Side-chain preferences of an antibody against an XRE family regulator

The binder, an antibody Fv, covers a largely helical surface of an XRE family transcriptional regulator from Brevundimonas, where charged side chains border a hydrophobic patch and a short loop. All structures and binding outcomes here are computed, not measured.

Target: MCEISRMTQTEICEKSTLAKALKDRVGISTSYAHEIAHGQRTPSLRLAVKIEQVLGIAPARWVSPANDTSPASEAA

Starting design: VH: EVQLQQSGPELVKPGASVKISCKTSGYDITKYDMYWVKQSLGKSLEWIGGNNPRKGEITYKQFFKGKATLTVDKSSSTAYMELRSLTSEDSAVYYCARALSRWNPAMGFWGQGTSVTVSS VL: DIVMTQSQKFMSTSVGDRVSVTCKSSQNILRYLAWYQQKPGQSPKALIYSADIRASGVPDHFTGSGSGTDFTLTISNVQSADLAEYFCQQYYSTPGTFGGGTKLEIK

Predicted starting complex, target first:
Amino acid sequence: MCEISRMTQTEICEKSTLAKALKDRVGISTSYAHEIAHGQRTPSLRLAVKIEQVLGIAPARWVSPANDTSPASEAA
Amino acid sequence: EVQLQQSGPELVKPGASVKISCKTSGYDITKYDMYWVKQSLGKSLEWIGGNNPRKGEITYKQFFKGKATLTVDKSSSTAYMELRSLTSEDSAVYYCARALSRWNPAMGFWGQGTSVTVSS
Amino acid sequence: DIVMTQSQKFMSTSVGDRVSVTCKSSQNILRYLAWYQQKPGQSPKALIYSADIRASGVPDHFTGSGSGTDFTLTISNVQSADLAEYFCQQYYSTPGTFGGGTKLEIK
Repeated sequence: MCEISRMTQTEICEKSTLAKALKDRVGISTSYAHEIAHGQRTPSLRLAVKIEQVLGIAPARWVSPANDTSPASEAA
Repeated sequence: EVQLQQSGPELVKPGASVKISCKTSGYDITKYDMYWVKQSLGKSLEWIGGNNPRKGEITYKQFFKGKATLTVDKSSSTAYMELRSLTSEDSAVYYCARALSRWNPAMGFWGQGTSVTVSS
Repeated sequence: DIVMTQSQKFMSTSVGDRVSVTCKSSQNILRYLAWYQQKPGQSPKALIYSADIRASGVPDHFTGSGSGTDFTLTISNVQSADLAEYFCQQYYSTPGTFGGGTKLEIK
């Protein structure tokens, strides 16, 4: 895991942690997990629901701009 | 490294206002939610409000509407909370806290806290 | 507002023990739960998010579990540095409410 505290390094750690969780916990491919975590692809609604159940990330997170971090109830 | 540096302790009289600053570094203040939390002596943490700079949205817990005002100065990367009409019940430590990530609104990074003491 | 209840305000334990801190929500919050550690004289620090995911740099003797309404923070092989107050927080709906805290004392 990442230890260095620079702005670019911090963002890399956040995306890497998300990608790892998507791969390991949700069970999608390494490439797909990377693309989702970096905002290059949007999960389907079905996948977004599974991600919520496993990782606690609101589905609305994926249908808004990639950098929206609203609480789950606000996003609805 | 993400850092949140809050302004120093405040000793103020009842009826006054105070404006607490939270200077950020190591990230883009326009990309992450900022929350404010109150901790009174011997009590739990209390959510005051949050600022979503992407949407330009500010949300307050009902009790704090009219008491607290949250603002952000993008040019100085500083978030502010103003507390008005202070009473002894407002004496507490106040924290700013940034969302853990763009995907998770848990409070991942905390300022050091600002002590506000309201005394006559 | 969603009420978060930590039924144990104080817990006393010994180095090397296993301790579990519980948190119950007044409604289903799925996995939208975080745990925070506040050591004496310090600001809170995130330990766990999404009920069971450790934040960066958190030792693996902290384990989160649960979903829905019942959540547990487990501290295995307790160390003296674990002397702190532990808070749960739901972030399912606004306002993101906190539990009352559990103070862990080390004998």

Numbering is sequential along each chain. Binder residues are labelled heavy or light, and unlabelled residues belong to the target. Initially, the heavy chain lies against Glu14 and its neighbours, the light chain covers Glu52 to Ala58, and both touch the C-terminal tail. Each trial is built on, and compared with, the best design so far, and only improvements are carried forward.

1. Heavy N104F + light Y32F + light Y92R sends predicted binding sharply up. In CDR-H3, heavy Asn104 has no steady contact, whereas Phe packs on Leu18, Leu55 and Ile57. Light Phe32 loses tyrosine's hydrogen bonds but still covers Glu52 and the Gly56 to Ala58 loop, while light Arg92 releases Ser73 as the pose shifts. Burying hydrophobic surface is a plausible, though not isolated, cause. All three mutations are kept.

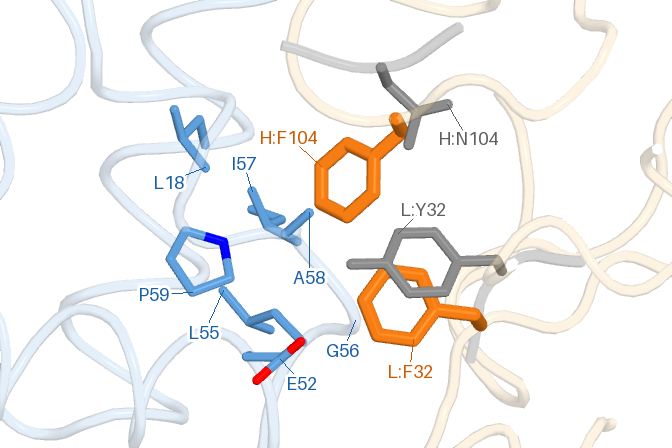
Light Y32F and heavy N104F are shown with Leu18, Glu52 and Leu55 to Pro59, with old side chains gray, new ones orange and target residues blue. Throughout, dashed lines are the polar contacts of just the one model drawn; some don't hold up in repeat predictions, and the text doesn't count them.

2. With heavy Y32L + light F32L, the binder is expected to bind far less tightly. Both CDR1 loops lose a ring. Heavy Tyr32 hydrogen-bonds to and packs on Glu14, which Leu only grazes, and light Leu32 retains only Gly56. In the shifted pose, heavy Arg98 and heavy Trp103 also lose Glu14. Leucine apparently cannot replace a broad, flat ring at one or both sites.

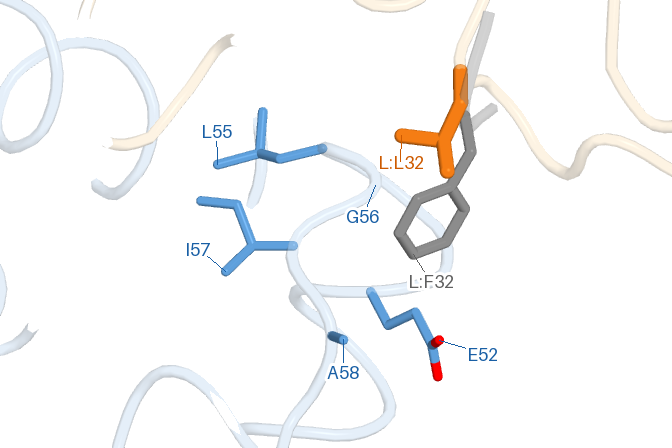
Light F32L is shown with Glu52 and Leu55 to Ala58.

3. Under heavy R102P + light F32Y, predicted affinity moves upward. Heavy Pro102 preserves the backbone hydrogen bond to Arg61 while removing a positive charge from beside Lys15. Light Tyr32 restores hydrogen bonds to Glu52 and the Ala58 backbone. Reduced repulsion, the added bonds or both could be responsible, and the pair is carried forward.

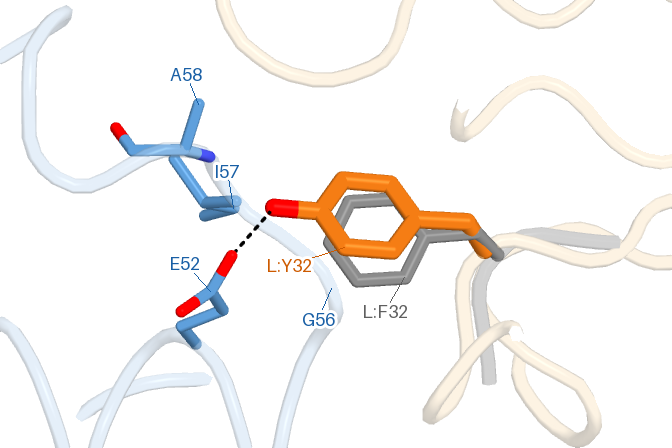
Light F32Y is shown with Glu52, Gly56, Ile57 and Ala58.

4. Here heavy N52D + P102R + F104L + P105N lowers predicted binding. Heavy Arg102 returns a like charge to Lys15, heavy Leu104 holds Ile57 but not Leu18 or Leu55, and heavy Asp52 loses Ser73. The pose shifts, and a new hydrogen bond from heavy Asn105 to Arg61 seems too little to offset the repulsion and thinner packing.

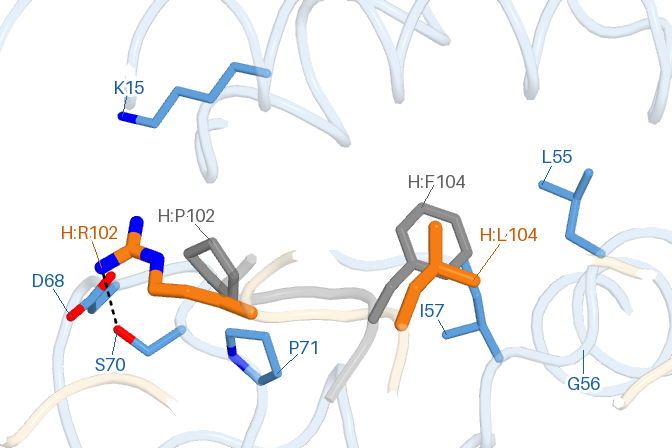
Heavy P102R and F104L are shown with nearby residues including Lys15, Leu55 and Ile57.

5. For binding to the target, light Y49P + T94K is predicted to be very harmful. The framework residue light Tyr49 only brushes Thr17, and light Lys94 gains just a marginal contact with Glu74, so the contacts explain little. Proline may distort the framework leading into CDR-L2, which would fit the shifted pose.

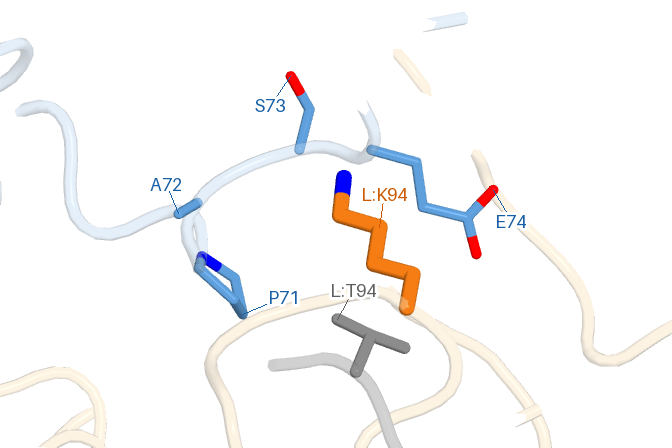
Light T94K is shown with Pro71 to Glu74.

6. The affinity of the heavy Y32R + heavy E57D + light S50P variant is estimated to be lower than that of the best design so far. Heavy Arg32 forms a salt bridge with Glu14 in place of tyrosine's hydrogen bond and packing. Light Pro50 packs on Leu55 but lacks serine's hydroxyl to bond with its backbone, and heavy position 57 remains out of contact. A new charge pair evidently need not repay what it displaces.

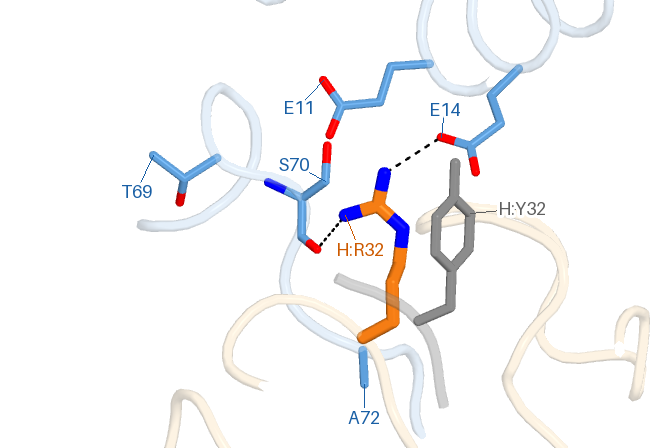
Heavy Y32R is shown with nearby residues including Glu11 and Glu14.

7. Heavy Y35W + heavy P102I + light S50R + light S93V takes predicted binding far down. Light Arg50 gives up the Leu55 hydrogen bond and brings a like charge near Arg25. Heavy Ile102 gains contact with Glu14, but the pose shifts and the salt bridges from heavy Lys31 to Glu11 and heavy Arg98 to Glu14 disappear. These losses probably dominate, since heavy Trp35 and light Val93 make no steady contact.

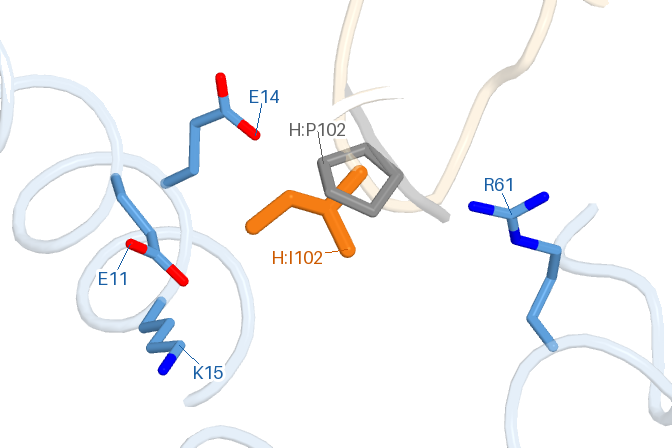
Heavy P102I is shown with Glu11, Glu14, Lys15 and Arg61.

8. With heavy E57V + R98I, the binder is expected to bind less tightly. Heavy Ile98 cannot replace arginine's salt bridge to Glu14, and heavy Val57 merely skims Ala72 and Ser73 in the tail. Heavy Phe104 also slips off Leu55. Leaving Glu14 without its positive partner is a likely cost.

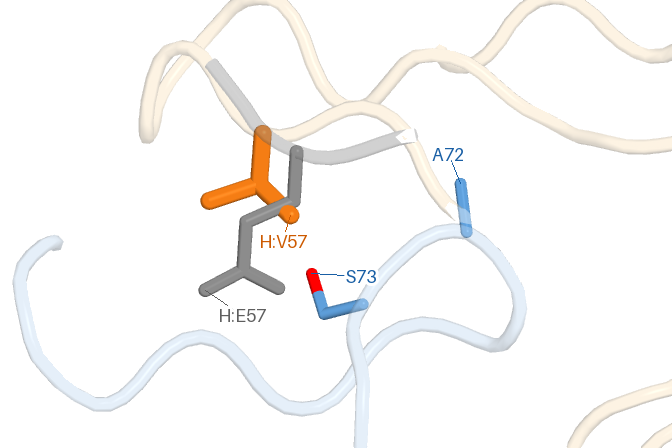
Heavy E57V is shown with Ala72 and Ser73.

9. Under heavy S101T + light S50F, predicted affinity falls steeply. Heavy Ser101 packs on Glu14 and light Ser50 bonds to the Leu55 backbone, but the variant cannot be placed on the target with confidence, so its contacts are unknown. Larger side chains may simply not fit at one or both positions.

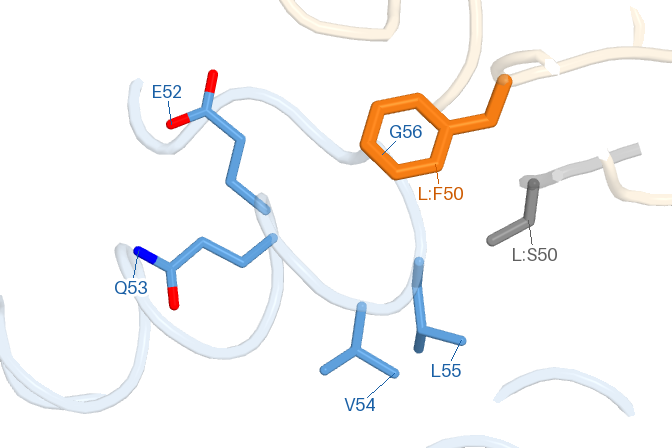
Light S50F is shown with Glu52 to Gly56.

10. Here heavy T59K + W103T weakens predicted binding. The indole of heavy Trp103 spans Glu14, Lys15, Leu18, Ile57 and Trp62, whereas Thr reaches only Leu18 and Ile57. Heavy Phe104 loses Leu55, and heavy Lys59 adds only a glancing contact with Ser73. Threonine seems too small to fill the space between the helices.

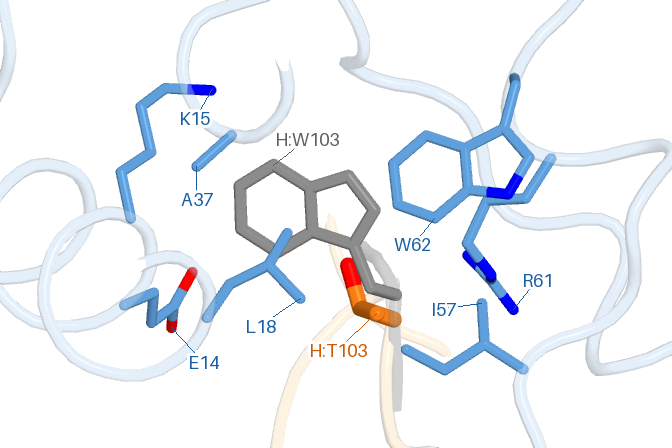
Heavy W103T is shown with nearby residues including Glu14, Lys15, Leu18, Ile57 and Trp62.

11. Heavy W103Y + light R31I + light Y32I is predicted to be strongly detrimental to binding. Heavy Tyr103 keeps the hydrophobic partners and adds Arg61, but loses Glu14 and Lys15. Light Ile31 removes a like charge near Arg25 along with a hydrogen bond to the Val54 backbone, and light Ile32 touches only Gly56. The pose shifts, and the damage may be shared between the chains.

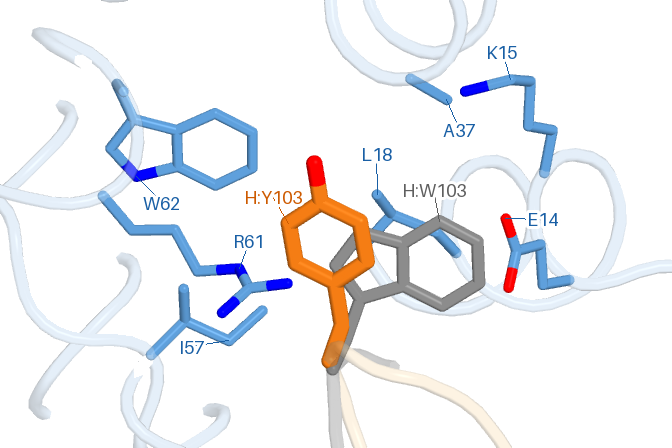
Heavy W103Y is shown with nearby residues including Glu14, Lys15, Leu18, Ile57, Arg61 and Trp62.

12. The affinity of the heavy Y35R + light Y32I variant is estimated to be far below that of the best design so far. Heavy Arg35 newly bonds to the tail backbone at Ser73 and Ala76, but light Ile32 again retains only Gly56. As the pose shifts, heavy Arg98 and heavy Trp103 lose Glu14. Tail contacts appear a poor exchange for those on the helices and loop.

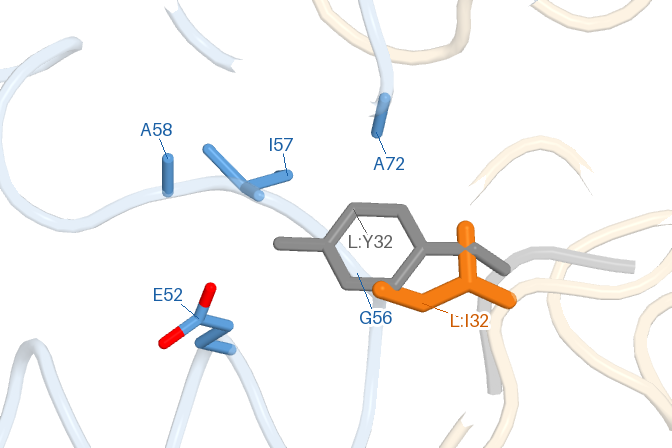
Light Y32I is shown with Glu52, Gly56 to Ala58 and Ala72.

13. Light D52W + R92G brings predicted binding sharply down. In CDR-L2, light Trp52 trades aspartate's salt bridge to Arg25 for packing on Arg25, Val54 and Leu55. It bonds to the Val54 backbone, but light Arg31 stops doing so. The lost charge pair may matter, as may glycine's flexibility in CDR-L3, although light Arg92 itself hardly reaches Glu74.

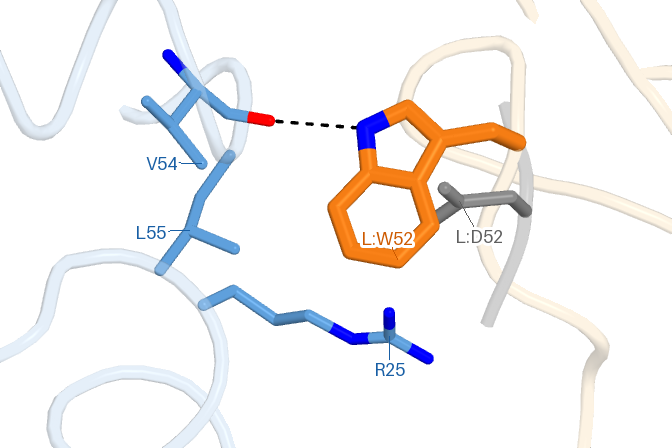
Light D52W is shown with Arg25, Val54 and Leu55.

14. With heavy D33S + heavy Y35H + light D52N + light Y91S, weaker binding is expected. Light Asn52 reduces the Arg25 salt bridge to a hydrogen bond, and light Ser91 loses a faint contact with Gly56. In a shifted pose, heavy His35 packs on Pro71 and heavy Ser33 brushes Thr69. The result again suggests that Arg25 prefers an acidic partner, without isolating that effect.

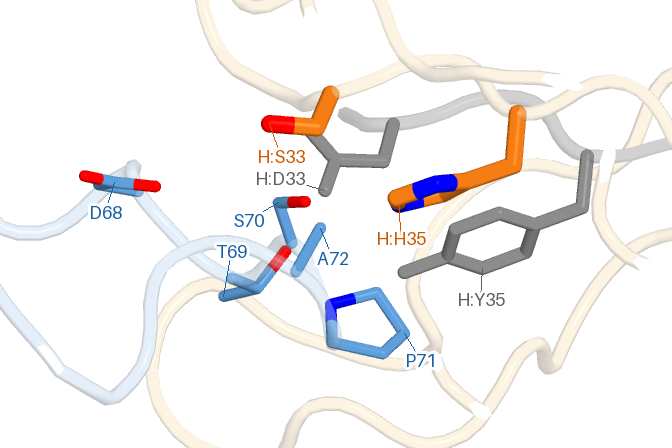
Heavy Y35H and D33S are shown with Asp68 to Ala72.

15. Under light R31L + Y32E, predicted affinity moves downward. Light Leu31 packs on Val54 and Leu55 but forfeits the backbone hydrogen bond. Light Glu32 puts a negative charge beside Glu52 and covers only Gly56. Light Arg92 gains a salt bridge to Glu52, which apparently cannot make up for the repulsion and the missing ring.

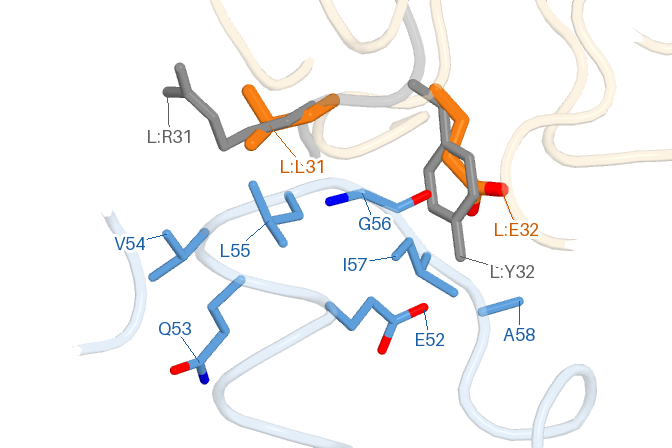
Light Y32E and R31L are shown with Glu52 to Ala58.

16. Here heavy R54K + heavy K55F + light Y32F + light I53L raises predicted binding. In CDR-H2, heavy Arg54 is an unfavorable neighbour for Arg61, whereas Lys bonds to the backbone of Arg61 and Val63 and packs on Pro65. The pose shifts, and heavy Asp33 gains a salt bridge to Arg61. Heavy Phe55 and light Leu53 make only faint contacts, while light Phe32 exchanges hydrogen bonds for packing on Ala58. The reorganization around Arg61 is the likeliest benefit, and all four mutations are kept.

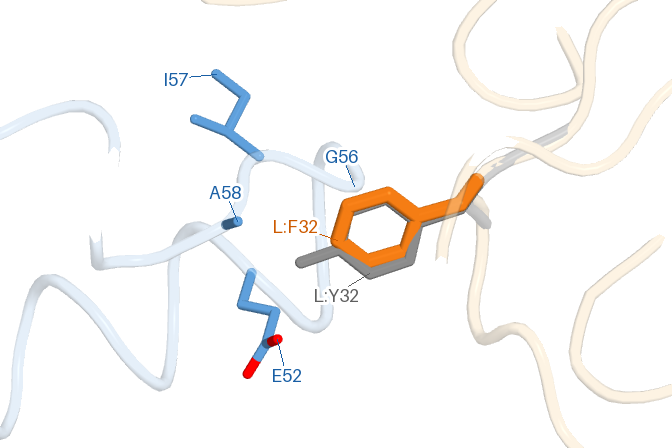
Light Y32F is shown with Glu52 and Gly56 to Ala58, with the old binder laid onto the new pose.

17. For binding, heavy P53K + heavy F104A + light L30N + light F32N is predicted to be severely harmful. Heavy Ala104 loses Leu55 and Ile57, light Asn32 retains only Gly56, and light Asn30 scarcely reaches Glu52, on which leucine packs. Heavy Lys53 makes no steady contact, and the pose shifts. Stripping so much nonpolar surface probably leaves the patch poorly covered.

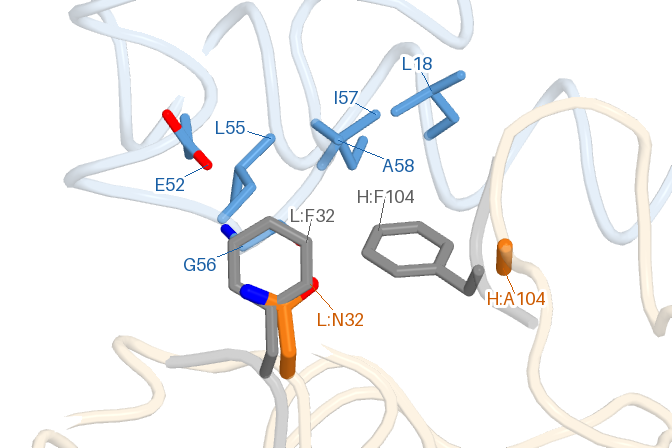
Light F32N and heavy F104A are shown with Leu18, Glu52 and Leu55 to Ala58.

18. The affinity of the heavy K31L + heavy L100F + light D52G variant is estimated to be lower than that of the best design so far. Heavy Leu31 and light Gly52 give up the salt bridges to Glu11 and Arg25, respectively, while heavy Phe100 grazes Glu14 just as leucine does. Uncompensated loss of charge pairing is the simplest explanation.

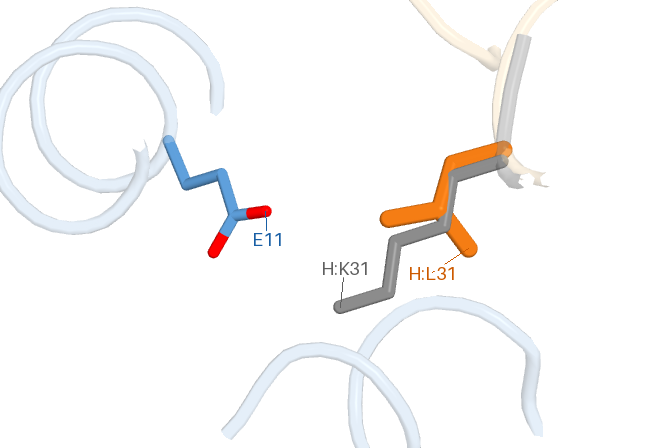
Heavy K31L is shown with Glu11.

The best design overall comes from trial 16. It carries heavy R54K + K55F + R102P + N104F and light Y32F + I53L + Y92R, and is predicted to bind far better than the start, with a confidently modelled interface.

Final design: VH: EVQLQQSGPELVKPGASVKISCKTSGYDITKYDMYWVKQSLGKSLEWIGGNNPKFGEITYKQFFKGKATLTVDKSSSTAYMELRSLTSEDSAVYYCARALSPWFPAMGFWGQGTSVTVSS VL: DIVMTQSQKFMSTSVGDRVSVTCKSSQNILRFLAWYQQKPGQSPKALIYSADLRASGVPDHFTGSGSGTDFTLTISNVQSADLAEYFCQQYRSTPGTFGGGTKLEIK

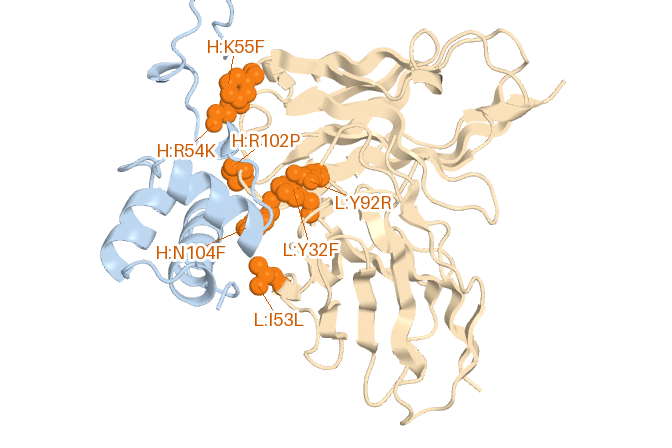
The whole final complex is shown with the target pale blue, the binder pale orange and the side chains that differ from the start as orange spheres.

Because every trial combines mutations, preferences at single positions remain inferences. The predictions favor an aromatic centre: Trp at heavy 103 against Leu18, Ile57 and Trp62, Phe at heavy 104 over Leu55 and Ile57, and Phe or Tyr at light 32 across Glu52 and the Gly56 to Ala58 loop. Around it they favor complementary charges, with heavy Lys31 at Glu11, heavy Arg98 supported by heavy Tyr32 at Glu14, heavy Asp33 at Arg61 and light Asp52 at Arg25. Light Ser50, light Arg31 and heavy Lys54 supply hydrogen bonds to the target's backbone. The predictions disfavor shrinking the central rings, enlarging light Ser50 or heavy Ser101, adding like charges beside Lys15, Arg25 or Glu52, and trading contacts on the helices for contacts on the tail.